A minibinder against 7,8-dihydroneopterin aldolase

The surface that the binder covered on 7,8-dihydroneopterin aldolase, from a Saprospiraceae bacterium, comprised a short acidic helix and the strands and loops beside it. The binder, a helical protein of 88 residues, lay against it with its second and third helices. All structures and binding outcomes here were computed, and none was measured.

Target sequence: MVTIALKGMRFHSFHGYYAEEQSVGNNYEVDVIIQTELDLHTLSDDLTNTINYETIYGICKDRMIKPVRLIETVAKSILDDLCGLPEVAHCKISIRKMNPLLGGLVDYALVEMQS

Starting binder sequence: SNEARNDEMRQELVAVLQAVLDAVEDEQEREVYERLMALFRDAVGDKERTERVVAITRQNMRNYGRSPERIESVVSELQAIVDRFYGQ

Co-folded model of the target and the binder:
Amino acid sequence: MVTIALKGMRFHSFHGYYAEEQSVGNNYEVDVIIQTELDLHTLSDDLTNTINYETIYGICKDRMIKPVRLIETVAKSILDDLCGLPEVAHCKISIRKMNPLLGGLVDYALVEMQS
Amino acid sequence: SNEARNDEMRQELVAVLQAVLDAVEDEQEREVYERLMALFRDAVGDKERTERVVAITRQNMRNYGRSPERIESVVSELQAIVDRFYGQ
Repeated sequence: MVTIALKGMRFHSFHGYYAEEQSVGNNYEVDVIIQTELDLHTLSDDLTNTINYETIYGICKDRMIKPVRLIETVAKSILDDLCGLPEVAHCKISIRKMNPLLGGLVDYALVEMQS
Repeated sequence: SNEARNDEMRQELVAVLQAVLDAVEDEQEREVYERLMALFRDAVGDKERTERVVAITRQNMRNYGRSPERIESVVSELQAIVDRFYGQ
């Protein structure tokens, strides 16, 4: 079992419930953690036998570009895409909405999902 | 008239953000302030929407690492304008 992760992916994305939020955008941070079924005894020094970091980032980027009203929606979409990759046993995604509009000082609001 | 009053409020709110924008070189950050100016122009006439734009201004200034003192100065100035035009 191999764990592959990209943490701290930063996006300026246009998600939000209010039209004003979607017009200006906000900063988001995304973490992805994948546990694979890859056998360490059969690994080679070649990208063909492992999950490519570029593939993970591309999935996150493509979904973060498309505005949604609730960040749970984009989190679910990314989770589904990641779980569809070959050799994936478990996926976990965390999305942090930075400086949320709550009337007080909060560093981020977190939505976290796992398979 | 109500429209003339709204135009005055728009000009004052936009001027505050123009001063912020003038001090910023980062293109992504500059685009945010330009979008906020457009949002203020559209929101004036609706207090709740206008105050939401003030809150989004604070959010984005924090995101770009502006000092707490600068952020509070800008947000207080915006809110004072909102209070003056809606608090009569």

At the start, the binder's Arg49 and Arg52 formed salt bridges with target Glu20, while its Arg35, Leu36, Leu39 and Ile56 gathered around target Val24. Farther along, binder Asn63 hydrogen-bonded to target Asn26 and Asn99. Each trial altered the working design, meaning the best binder so far, and was judged against it.

The first trial put arginine in place of Leu36, which rested on target Val24, and glutamine in place of Arg49, a partner of target Glu20. Predicted affinity fell steeply, and the pair was discarded. No reliable bound structure emerged. A charge forced against valine or the lost salt bridge could have contributed, but the swaps were not separated.

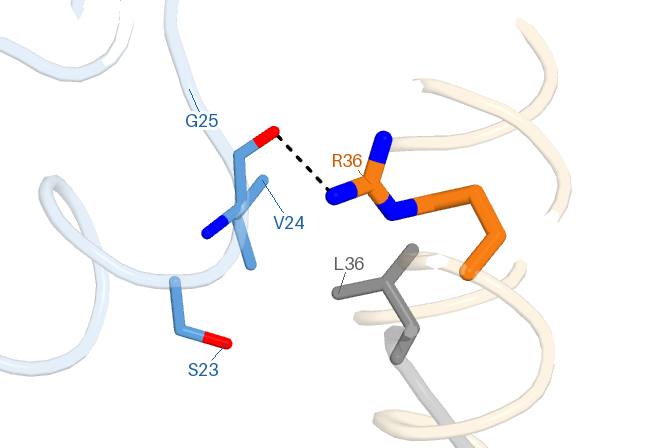
Arginine in place of Leu36 near target Ser23, Val24 and Gly25, with the old side chain gray, the new one orange and target residues blue. Dashes in these pictures mark polar contacts in a single prediction; the text goes by what most predictions agree on, which may be fewer bonds.

Next came leucine in place of Val54, which had no lasting target contact, and glutamine in place of Ala55, which grazed target Leu101. The pair was predicted to be tolerated, without gain, and was not kept. Leu54 stayed clear of the target, and Gln55 only brushed Leu101.

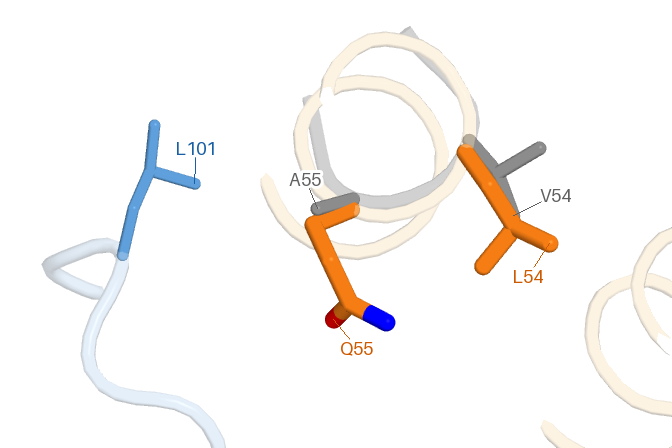
Leucine in place of Val54 and glutamine in place of Ala55, near target Leu101.

The third trial placed alanine at Arg52, which lay against target Tyr18 and Glu20 and paired with the latter's charge. This was predicted to weaken binding, and arginine stayed. The variant's position on the target was uncertain, but a methyl group could presumably replace neither the charge nor the long packing surface.

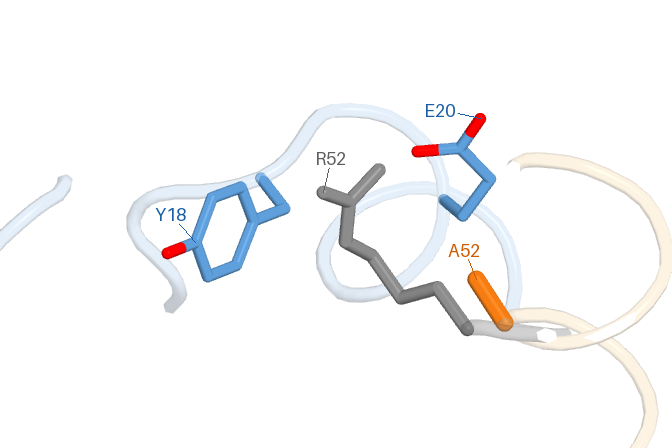
Alanine in place of Arg52, with target Tyr18 and Glu20.

In the second helix, phenylalanine went in place of Gln28, which made no steady contact, and isoleucine in place of Val32, which skimmed target His12 and Val24. Predicted affinity rose, and both entered the working design. Both new side chains packed on His12, and binder Tyr64 now packed and hydrogen-bonded there too, although Arg35 left target Phe14. Covering the histidine ring probably helped, though the credit belonged to the pair.

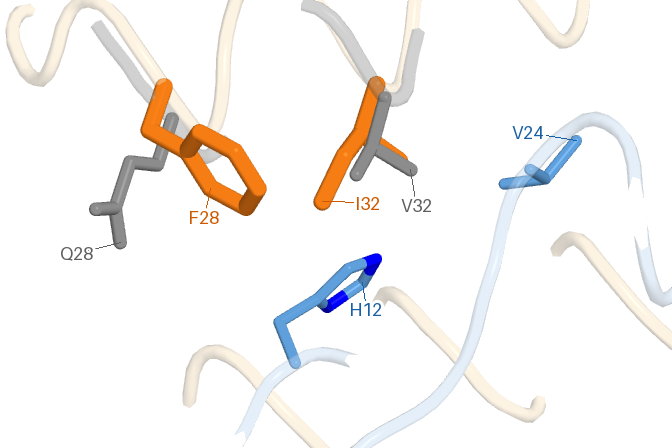
Phenylalanine in place of Gln28 and isoleucine in place of Val32, with target His12 and Val24.

The fifth trial tested leucine in place of Met37, which had no regular contact with the target. The variant was superior by the score and became the working design. Leu37 made no such contact either, so the interface offered no explanation.

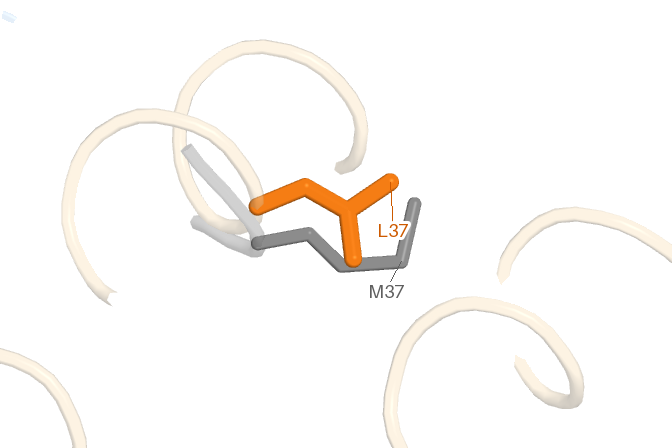
Leucine in place of Met37, with no target residue close enough to draw.

Glutamate was then tried in place of Arg70, in the fourth helix and off the interface. Predicted affinity held level, and the swap was set aside. Binder Gln59 gained packing on target Asn99, but Glu70 itself stayed out of contact, which may explain why reversing the charge mattered little.

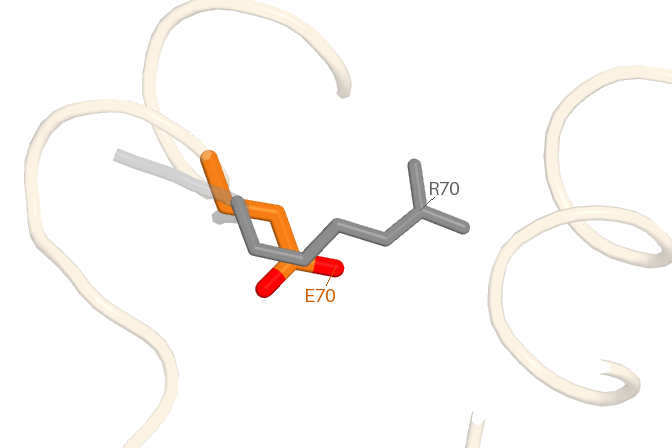
Glutamate in place of Arg70, with no target residue nearby.

The seventh trial put histidine in place of Gln59, which packed on target Asn26 and Leu101 and hydrogen-bonded to the backbone of Asn99. The swap was predicted to be severely damaging and was dropped. Histidine hydrogen-bonded to both asparagines but left Leu101. Elsewhere, binder Arg35 and Leu39 lost target Val24, and Ile32 shifted to it from His12. The rigid ring may have displaced the binder, at a cost its hydrogen bonds could not repay.

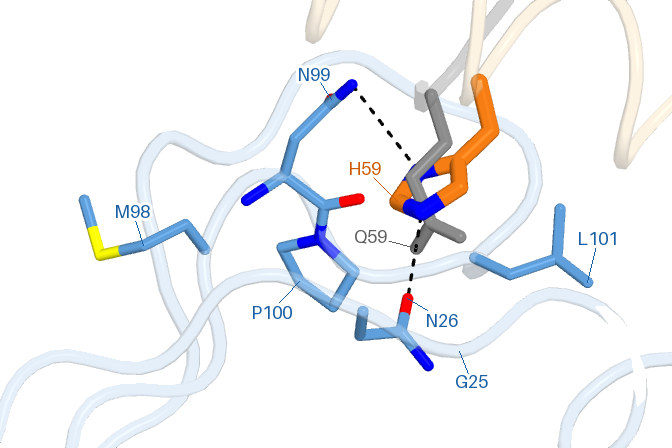
Histidine in place of Gln59, among target Asn26, Asn99 and Leu101.

Lysine in place of Arg49 altered a residue that formed a salt bridge with target Glu20. Predicted binding scarcely changed, and arginine was retained. Lysine hardly reached Glu20, suggesting that this bridge was dispensable, at least with a positive charge still nearby.

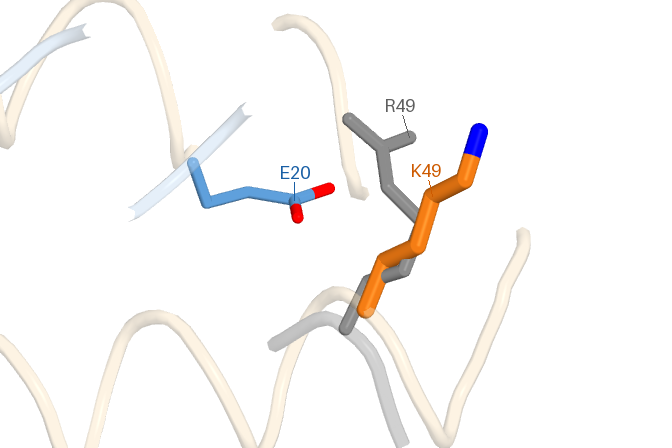
Lysine in place of Arg49, beside target Glu20.

The ninth trial put serine in place of Gln59, the neighbor of target Asn26, Asn99 and Leu101. It was predicted to be tolerated but was not adopted. Serine gave up the packing and kept the hydrogen bond to the Asn99 backbone. Apparently a small polar group sufficed where a ring had fitted poorly.

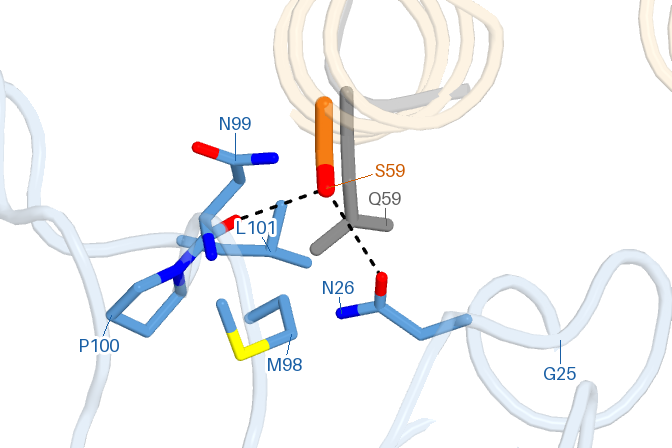
Serine in place of Gln59, among target Asn26, Asn99 and Leu101.

The tenth combined tyrosine in place of Phe28, which rested on target His12, with glutamate in place of Arg52, which contacted target Tyr18 and Glu20. The variant was far inferior by the score, and neither swap survived. It had no dependable bound arrangement. Repulsion between Glu52 and target Glu20 was plausible, but this trial could not apportion the loss.

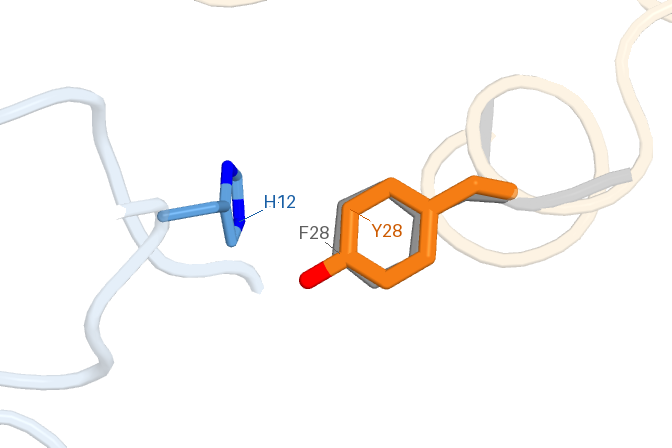
Tyrosine in place of Phe28 near target His12, with the variant laid onto the earlier design's pose.

In the third helix, tyrosine went in place of Asn60, which hydrogen-bonded to the backbone of target Gly25, and glutamine in place of Tyr64, which packed on and hydrogen-bonded to target His12 and Asn27. Together they were predicted to strengthen binding and were carried forward. Tyr60 lay on target His12 and Val24, while Gln64 had no lasting contact. Binder Ile32 moved from His12 to Val24, which Arg35 and Leu39 released. Moving the aromatic ring one helical turn may have filled this space better, although neither swap was tested alone.

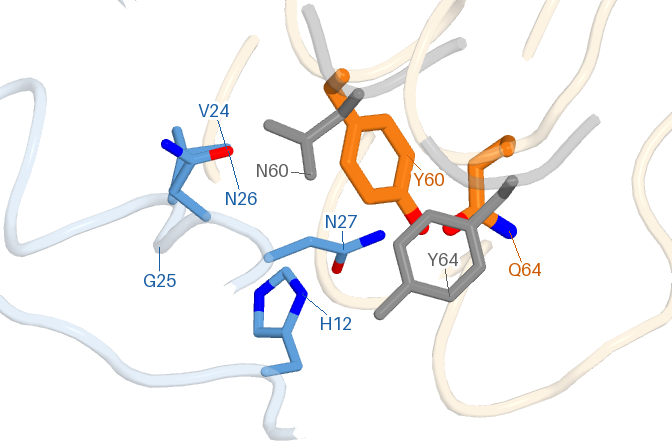
Tyrosine in place of Asn60 and glutamine in place of Tyr64, with target His12, Val24, Gly25 and Asn27.

The twelfth trial revisited serine in place of Gln59, which now packed on target Asn26, Asn99 and Leu101 while keeping its hydrogen bond. Predicted affinity was again about the same, and glutamine remained. Serine preserved only the bond to the Asn99 backbone, further evidence that this packing contributed little.

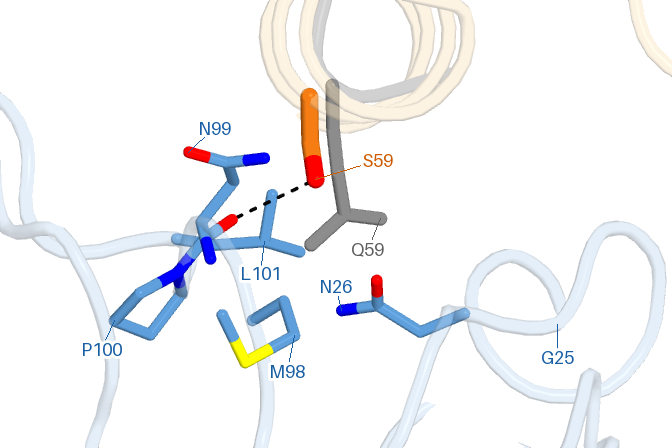
Serine in place of Gln59, beside target Asn26, Asn99 and Leu101.

Alanine was next put in place of Leu17, a first-helix residue with no steady target contact. The swap was predicted to be neutral and was left behind. Alanine likewise lay away from the interface.

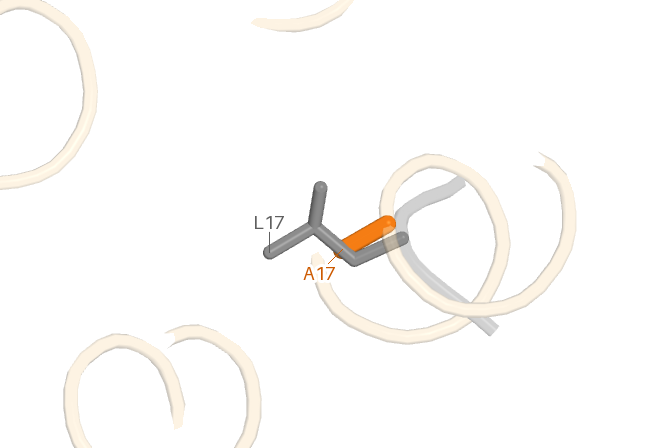
Alanine in place of Leu17, with no target residue within drawing range.

The fourteenth trial introduced alanine in place of Leu39, which leaned on target Glu20 and Ser23. This was predicted to be advantageous and joined the working design. Alanine only grazed target Ser23 and Val24, but binder Arg35 regained Phe14 and Val24, and Ile32 returned from Val24 to His12. Removing bulk probably let the second helix settle more favorably.

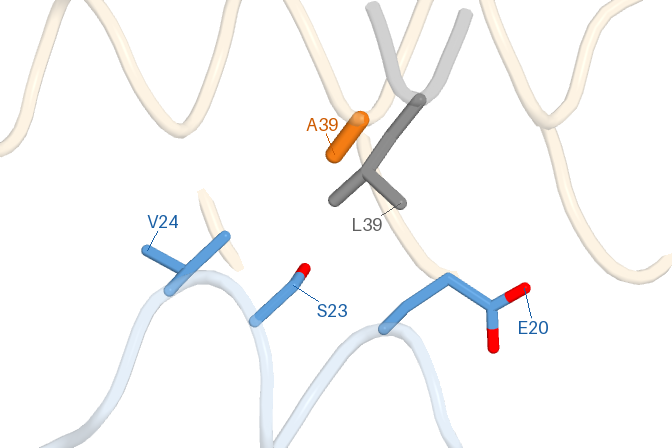
Alanine in place of Leu39, with target Glu20, Ser23 and Val24.

Tyrosine in place of Phe28, still seated on target His12, was then tested alone. Predicted affinity fell sharply, so phenylalanine stayed. Tyrosine barely met His12, and despite new contacts at the target's asparagines, binder Arg35 lost Val24 and Ile56 lost Glu21. The added hydroxyl may have prevented the ring from seating. It could also have contributed to the loss in the tenth trial.

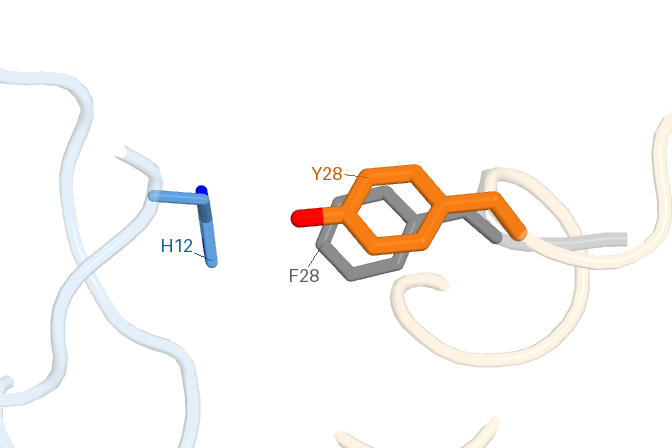
Tyrosine in place of Phe28, beside target His12.

The sixteenth trial put methionine in place of the same Phe28 on target His12. It was predicted to weaken binding greatly and was rejected. Methionine made no steady contact, and binder Ile56 lost target Glu21 and Leu101, although Ala55 reached the latter. A flexible nonpolar chain was apparently no substitute for a flat ring.

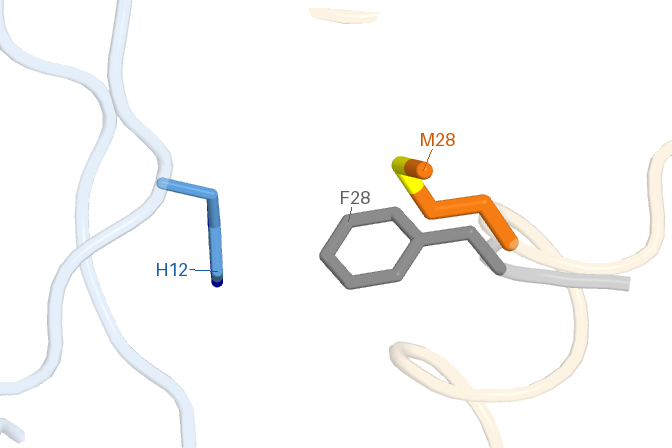
Methionine in place of Phe28, beside target His12.

The best design overall was therefore that of the fourteenth trial, carrying Phe28, Ile32, Leu37, Ala39, Tyr60 and Gln64. It was far superior to the start by the score, and its interface was predicted with confidence.

Final binder sequence: SNEARNDEMRQELVAVLQAVLDAVEDEFEREIYERLLAAFRDAVGDKERTERVVAITRQYMRNQGRSPERIESVVSELQAIVDRFYGQ

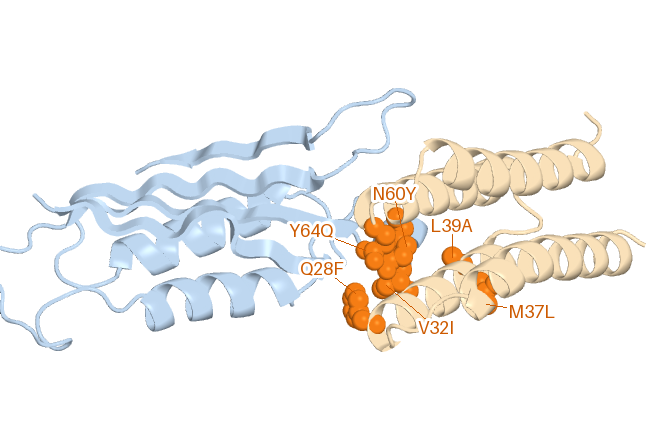
The final complex, with the target pale blue, the binder pale orange and side chains that differ from the start as orange spheres.

The predictions favored a binder that covered target His12 with phenylalanine at 28, supported by isoleucine at 32 and tyrosine at 60, each introduced as part of a pair. They favored arginine at 52 against target Tyr18 and Glu20, and a small residue at 39. Binder Arg35, Leu36 and Ile56 covered target Val24, while Arg62 and Asn63 hydrogen-bonded to target Asn99, though none was varied alone. Position 49 accepted either arginine or lysine, and position 59 either glutamine or serine, each bonding to the target's backbone. Leucine at 37 was preferred for reasons unseen. The predictions disfavored tyrosine or methionine at 28, histidine at 59 and alanine at 52 and, on evidence from paired swaps only, an acid at 52 or arginine at 36.